The binder covers a surface of the target made of a helix end, the loop that follows it, and parts of a neighboring loop and helices. The target is a putative transcriptional regulator from Bifidobacterium coryneforme, and the binder is a 93-residue minibinder that faces it with helices 1 and 4.

Target sequence: MKPELSEHRPEGLVKIANTLLEKQMNESVRGIFPELTGPQFVIVYYLYEHDGLEVTQKAVSDRFRLSHPTVRGIVKRLVKAGWLTAEPQVDDRRQMVLILTDRARADLTSHRTEVRHALQATGELALKGFSDQESRQLINYLERIIGNMES

Starting binder sequence: SREEEIYREMKAAMIALFKAYKAFKNGDPNKELLDKAKRKAEKAMPHFPEDVREKVRALLEKAEETGDPDVLQDARHEFAEGYRAYEKKQANQ

Structure prediction before any mutation:
């Protein structure tokens, strides 16, 4: 039996921080796109920023460390809601390429300043009082934890 | 073949545009990356309608003048629309 997570240990603090950051992000996104969940928004925005590049379901799974069934479920709901299409890749028809619909791209473009400000505001609130050096070091430490957990 | 070369040029332009955009977004615009992206876009764009070519050029010039990553993103979206239209047209032949 694993010990209960503690807010005084690094892993417990990371869990609490993630919960609070997700809550802030979801509230901000809900104010702009009430029809999208947080995970749906993350994938949609990733596709928006990578427009013109071929992005497969596998690439999304790898980028966000999400399982293939999880990504497939999110994509299915986004297709049904008219945010994206999934089409077989020309060179490997078993791979599905994800493409934002014209309407989704237009919606994201029309709100991009609000989205950028919401994302920046969340990060700025989280790092309030940090120096630039402290922020860079925190990023480095988090990347090291991630690397240790994936090895 | 000539068609494969055309697709390779369009993909190279999209990659170069993305690299320039990442630099803008990170607050560290890079003139060499943008100049390369402009050259590759010009090489690939003869296969796009004239109005699309003019829009891409105007947006790239504005992005260079302002340093605004949103303007460069607009140029990328316009170029990507041109590429998707070309790709769909070829698939229907």
């Amino acid at each position: 039996m694993k010990p209960e997570l503690s807010e005084h240990r690094p892993e417990g603090l990371v869990k609490i921080a993630n919960t609070l950051l997700e809550k802030q992000m979801n509230e901000s996104v809900r104010g702009i796109f009430p029809e999208l969940t947080g995970p749906q928004f993350v994938i949609v925005y990733y596709l928006y920023e990578h427009d013109g590049l071929e992005v497969t379901q596998k690439a999304v799974s790898d980028r966000f460390r999400l399982s293939h069934p999880t990504v497939r479920g999110i994509v299915k709901r986004l297709v049904k809601a008219g945010w994206l299409t999934a089409e077989p890749q020309v060179d490997d028809r078993r791979q599905m390429v994800l493409i934002l619909t014209d309407r989704a791209r237009a919606d994201l473009t029309s709100h991009r300043t609000e989205v950028r400000h919401a994302l920046q505001a969340t990060g700025e609130l989280a790092l309030k009082g940090f120096s630039d050096q402290e922020s860079r070091q925190l990023i480095n430490y988090l990347e090291r934890i991630i690397g240790n957990m994936e090895s | 073949s000539r068609e494969e070369e055309i697709y390779r040029e369009m993909k190279a332009a999209m990659i170069a545009l993305f690299k320039a955009y990442k630099a803008f977004k990170n607050g560290d615009p890079n003139k060499e990356l943008l100049d390369k992206a402009k050259r590759k876009a010009e090489k690939a764009m003869p296969h796009f309608p004239e109005d699309v070519r003019e829009k891409v050029r105007a947006l790239l010039e504005k992005a260079e003048e302002t340093g605004d990553p949103d303007v460069l993103q607009d140029a990328r979206h316009e170029f990507a629309e041109g590429y998707r239209a070309y790709e769909k047209k070829q698939a229907n032949q």

All structures and binding effects described here are computed predictions rather than measurements. Each trial makes one or more substitutions in the running best and is compared with it.

What does Met14→Ile, in binder helix 1, do to the starting design? Predicted binding is much weaker, and the substitution is dropped. Met14 rests against the target's loop residue Gly52, whereas the isoleucine variant has no reliably modelled position on the target. Glycine has no side chain, so its neighbors can approach the backbone closely. Flexible methionine may manage this better than isoleucine, which branches right beside its own backbone.

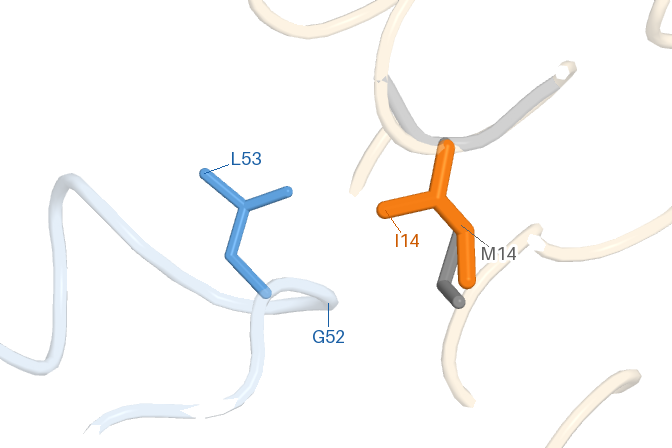
Met14→Ile laid onto the earlier design's pose near target Gly52 and Leu53, with the old side chain gray, the new one orange and target residues blue. In every panel, a dashed line is a polar contact in that particular model; a bond that most other predictions lack is treated as absent in the text.

How does Tyr21→Phe, further along helix 1, compare? Predicted binding is about the same, so Tyr21 stays. The tyrosine donates a hydrogen bond to target Glu49, while phenylalanine, lacking the hydroxyl, only grazes that residue. This exposed bond seems to add little, perhaps because water can satisfy the glutamate just as well.

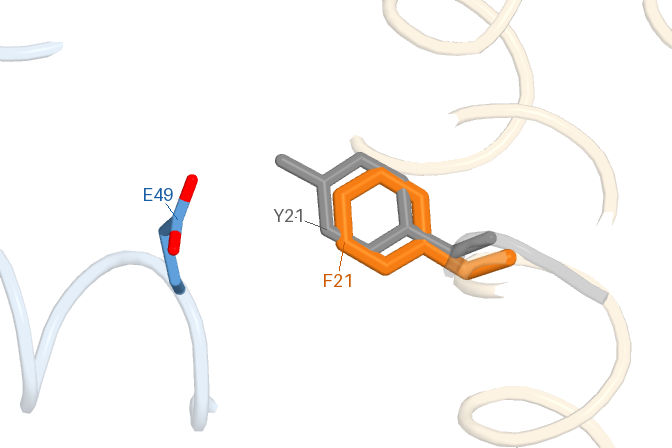
Tyr21→Phe beside target Glu49.

What follows from Met14→Val? It is predicted to weaken binding greatly and is set aside. Where methionine lay against target Gly52, valine leaves the complex without a dependable predicted arrangement. Valine shares isoleucine's early branch and is shorter still, which suggests that hydrophobic character alone is not enough here.

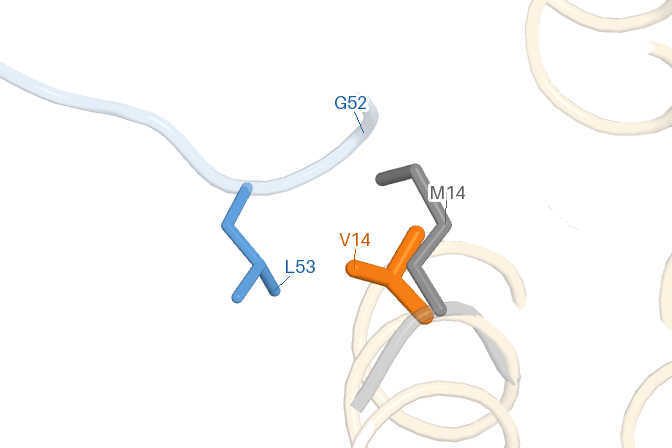
Met14→Val laid onto the earlier design's pose, with target Gly52 and Leu53.

What is the effect of Asp74→Glu, in binder helix 4? Predicted binding is far weaker, and Asp74 is retained. The aspartate forms a salt bridge with Arg112 on a target helix, but the glutamate variant cannot be placed on the target with confidence. Since the charge is unchanged, the likely problem is geometry: an extra methylene may carry the carboxylate past the spot where it pairs well with the arginine.

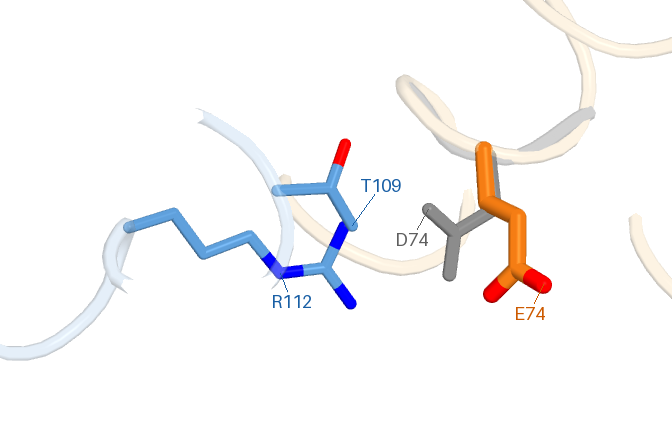
Asp74→Glu laid onto the earlier design's pose, with target Thr109 and Arg112.

How does the design respond to Phe24→Trp, in helix 1? Predicted binding is stronger, and this variant becomes the running best. Neither ring makes lasting contact with the target, so the interface contacts do not explain the gain. The larger ring might help the binder's own helices settle together, though that is conjecture.

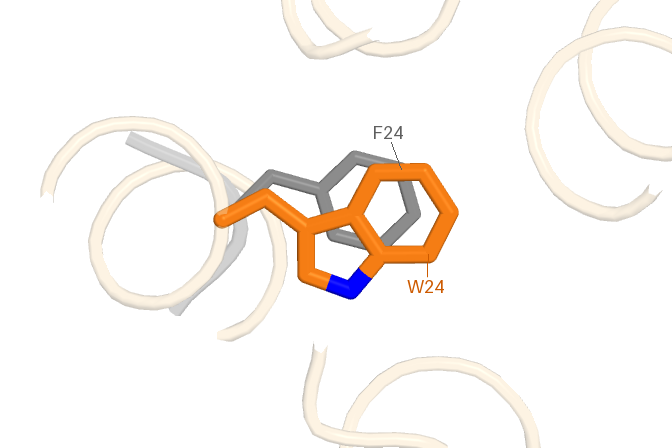
Phe24→Trp, with no target residue near enough to be drawn.

With Trp24 in place, what does Arg84→Trp in helix 4 do? It is predicted to weaken binding sharply, so Arg84 remains. The arginine makes a salt bridge with target Asp51, although it also lies near the like charge of target Arg105. With tryptophan, no trustworthy bound arrangement emerges. Any relief from repulsion is apparently outweighed by losing the salt bridge, by having to accommodate a rigid ring, or by both.

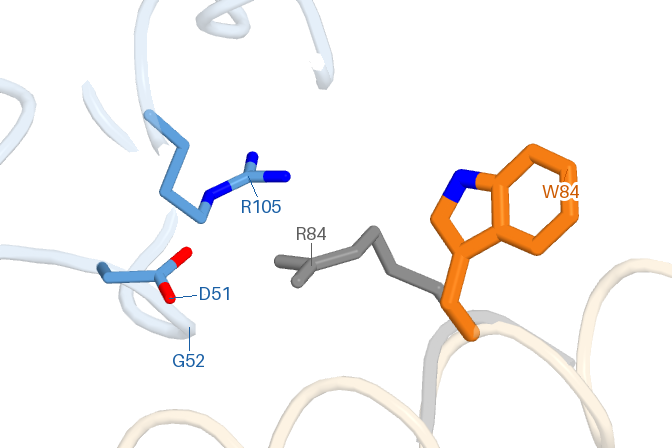
Arg84→Trp laid onto the earlier design's pose, with target Asp51, Gly52 and Arg105.

What comes of Asp70→Leu/Asp74→Glu, both in helix 4? Predicted binding is much weaker, and neither is kept. Binder Asp70 lies against target Arg112 and forms salt bridges with it and Arg116, while Asp74 also pairs with Arg112. The variant's placement on the target is uncertain. Leucine cannot make those salt bridges, but Asp74→Glu already caused a large predicted loss alone, so the cost of the leucine cannot be separated out.

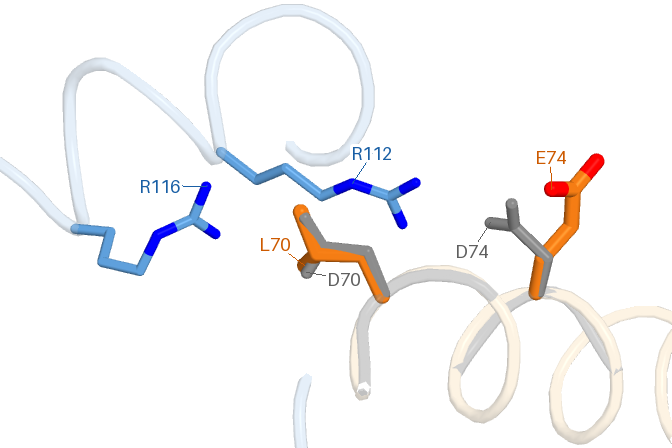
Asp70→Leu/Asp74→Glu laid onto the earlier design's pose, with target Arg112 and Arg116.

How does Phe18→Val, in helix 1, fare? The substitution is predicted to weaken binding and is not adopted. Phenylalanine covers target His50 and Leu53, but valine reaches only Leu53. Elsewhere, binder Lys22 gains a hydrogen bond to His50, and binder Gln73 loses one to target Glu49. Valine is probably too small to cover this patch, and the new polar contact does not appear to compensate.

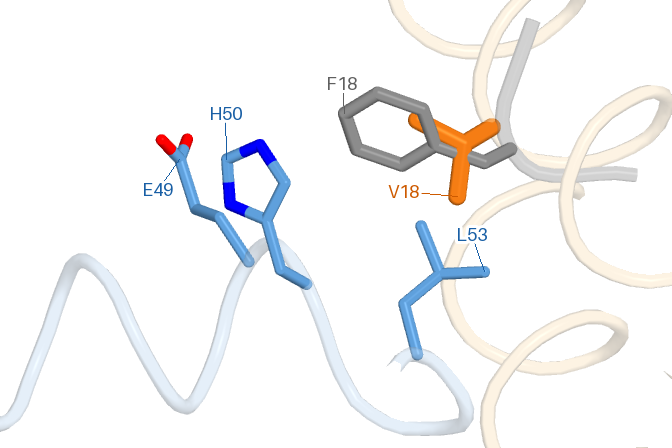
Phe18→Val beside target Glu49, His50 and Leu53.

What happens with Arg76→Gln, in helix 4? It is predicted to strengthen binding, and Gln76 joins Trp24 in the running best. Both arginine and glutamine hydrogen-bond to the backbone of target Glu49 and Asp51, so this job needs no positive charge. Binder Phe18 now also rests on Glu49, while Gln73 loses its hydrogen bond to that residue. A shorter, neutral donor may make the same backbone bonds at less cost in lost flexibility and displaced water.

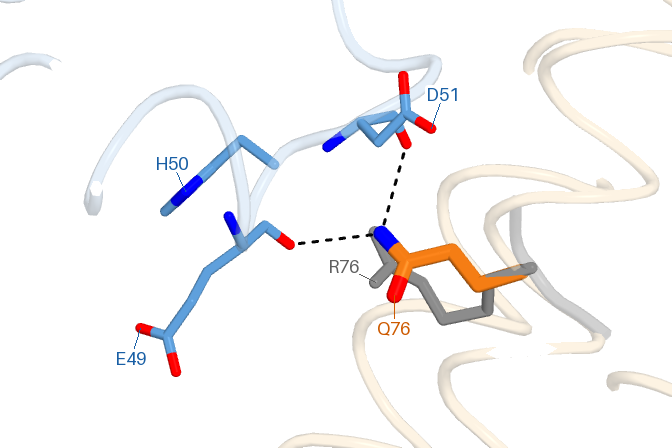
Arg76→Gln beside target Glu49, His50 and Asp51.

What about Ser1→Gly, at the binder's amino terminus? Predicted binding is essentially unchanged, and Ser1 stays. Neither residue engages the target in any sustained way, which fits a loose chain end having little influence on the interface.

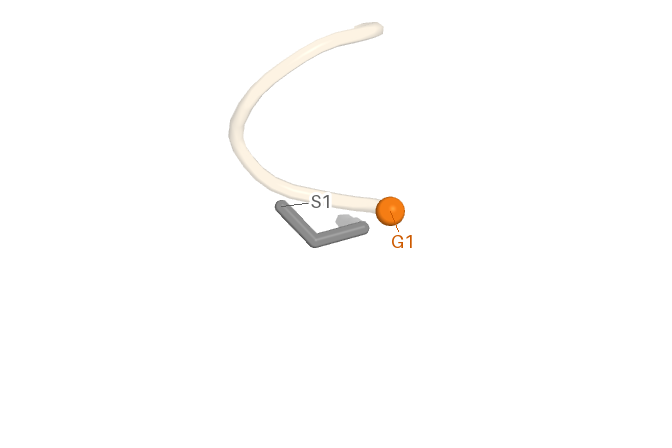
Ser1→Gly, with no target residue close enough to be shown.

What does the helix 1 pair Ile15→Gln/Phe18→Ile produce? Predicted binding holds about level, so the running best stands. Ile15 only brushes target Leu53, whereas Gln15 settles against it. Ile18 keeps the phenylalanine's contacts with target His50 and Leu53 but gives up Glu49. Binder Met14 also reaches Leu53, Lys22 hydrogen-bonds to His50, and Asp70 gains a backbone hydrogen bond with target Arg112, while binder His77 loses its hydrogen bond to target Asp51. These shifts may cancel out. Position 18 can evidently do without an aromatic ring, at least alongside Gln15.

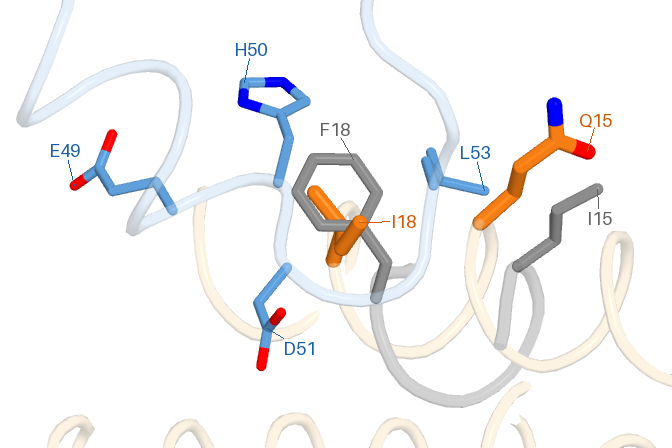
Ile15→Gln/Phe18→Ile beside target Glu49, His50, Asp51 and Leu53.

How does Tyr21→Phe behave in a binder that now carries Trp24 and Gln76? There is little change in predicted binding, and the tyrosine is again retained. Here Tyr21 both leans on target Glu49 and hydrogen-bonds to it, and phenylalanine preserves only the packing. Similar results in two backgrounds support the view that the hydroxyl is dispensable.

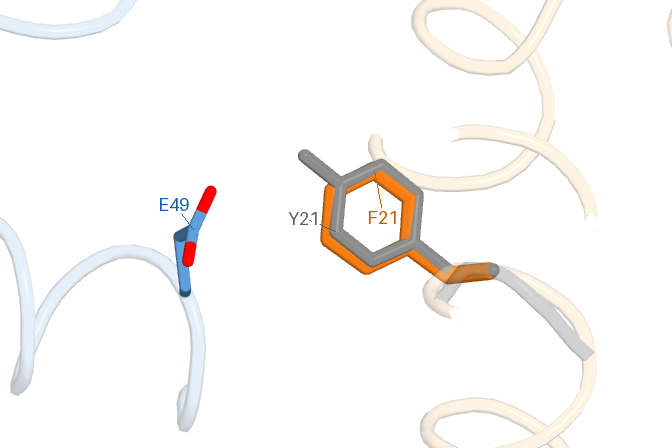
Tyr21→Phe in the updated binder, next to target Glu49.

What results from Tyr83→Phe/Glu87→Lys, toward the end of helix 4? Predicted binding is stronger, and both substitutions enter the running best. Neither original residue holds a steady contact with the target. Now Phe83 packs against target Glu54, and Lys87 forms a salt bridge with Glu54 while lying against target Val90. Binder Tyr7, in helix 1, also comes to touch both residues and hydrogen-bonds to Glu54. Reversing the charge near an acidic loop makes chemical sense, and the interface widens, but neither substitution is tested alone, so the credit belongs to the pair.

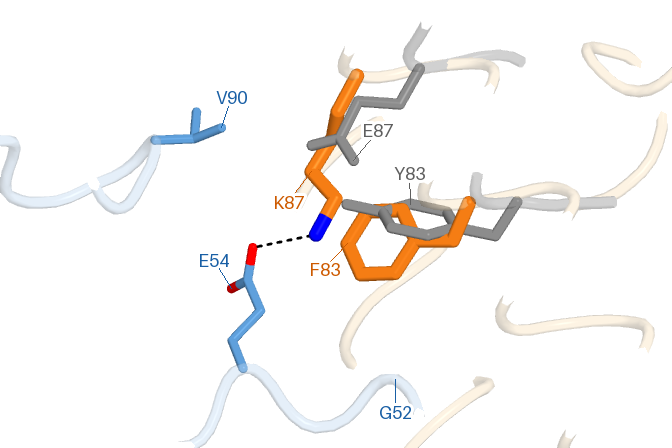
Tyr83→Phe/Glu87→Lys beside target Gly52, Glu54 and Val90.

What does Met14→Asn do to this design? Predicted binding is weaker, and methionine stays. Asparagine keeps the contact with target Gly52, adds Leu53, and hydrogen-bonds to the backbone of Asp51 and Gly52. Binder Lys22 gains a salt bridge with target Glu49, and Asp70 gains packing and a backbone hydrogen bond with target Arg116. However, binder Tyr7 loses its hold on target Glu54 and Val90. The binder may shift at the expense of that edge, and burying a polar amide has its own cost, so new hydrogen bonds need not bring a net gain.

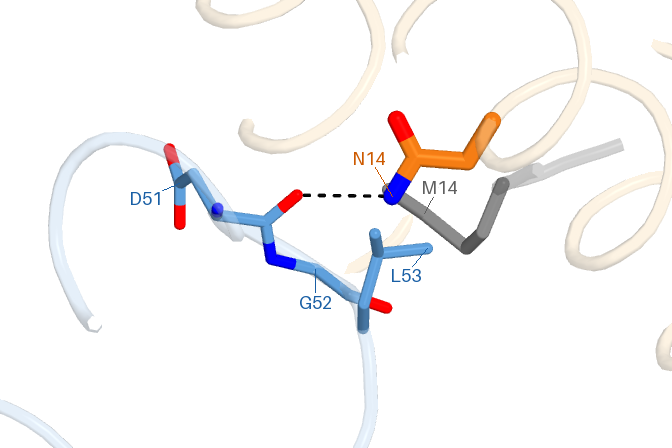
Met14→Asn beside target Asp51, Gly52 and Leu53.

What is the outcome of Met14→Trp/Phe18→Glu? The pair is predicted to weaken binding greatly and is discarded. Trp14 trades methionine's contact with target Gly52 for His50, Asp51 and Leu53, and hydrogen-bonds to the Asp51 backbone. Glu18 has no lasting contact where phenylalanine covered His50 and Leu53. Binder Lys11 gains packing on Leu53, and binder His77 and Lys87 bond to the backbone of target Tyr48 and Gly52, respectively, but Tyr7 again lets go of Glu54 and Val90. The bulky ring may displace the binder, and glutamate is a poor match for a partly nonpolar patch flanked by acids. Either change, or both, could be responsible.

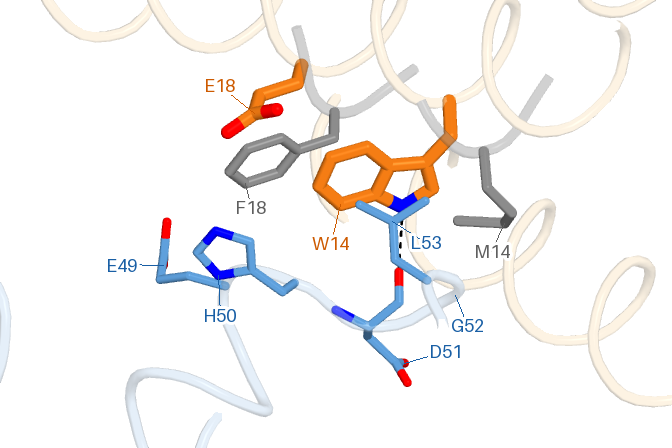
Met14→Trp/Phe18→Glu beside target Glu49, His50, Asp51, Gly52 and Leu53.

The best design overall carries Phe24→Trp/Arg76→Gln/Tyr83→Phe/Glu87→Lys. Its predicted binding is much stronger than that of the starting design, and its interface is modelled with confidence.

Final binder sequence: SREEEIYREMKAAMIALFKAYKAWKNGDPNKELLDKAKRKAEKAMPHFPEDVREKVRALLEKAEETGDPDVLQDAQHEFAEGFRAYKKKQANQ

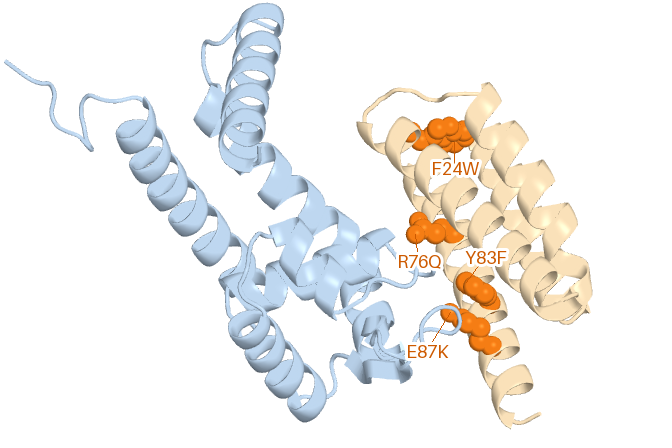
The whole final complex, with the target pale blue, the binder pale orange, and side chains that differ from the start shown as orange spheres.

The predictions favor a binder that fits closely around the target's stretch from Glu49 to Glu54. They prefer flexible methionine at binder position 14 against Gly52, a sizeable hydrophobic residue at 18 over His50 and Leu53, neutral glutamine at 76 to bond with the backbone, and arginine at 84 to pair with Asp51. Binder His77 and Ala80 also rest on Asp51 but were never varied. Either tyrosine or phenylalanine serves at 21.

On one flank, the favored design meets target Arg112 and Arg116 with aspartates at 70 and 74. On the other, Phe83 and Lys87 together engage target Glu54, with Tyr7 alongside and binder Lys11 pairing with target Asp91. Trp24 is favored too, although it has no steady target contact.

The predictions argue against isoleucine, valine or asparagine at 14, valine at 18, tryptophan at 84, the combination of Trp14 with Glu18, and lengthening Asp74 to glutamate. On this surface, side-chain length and shape appear to matter as much as charge.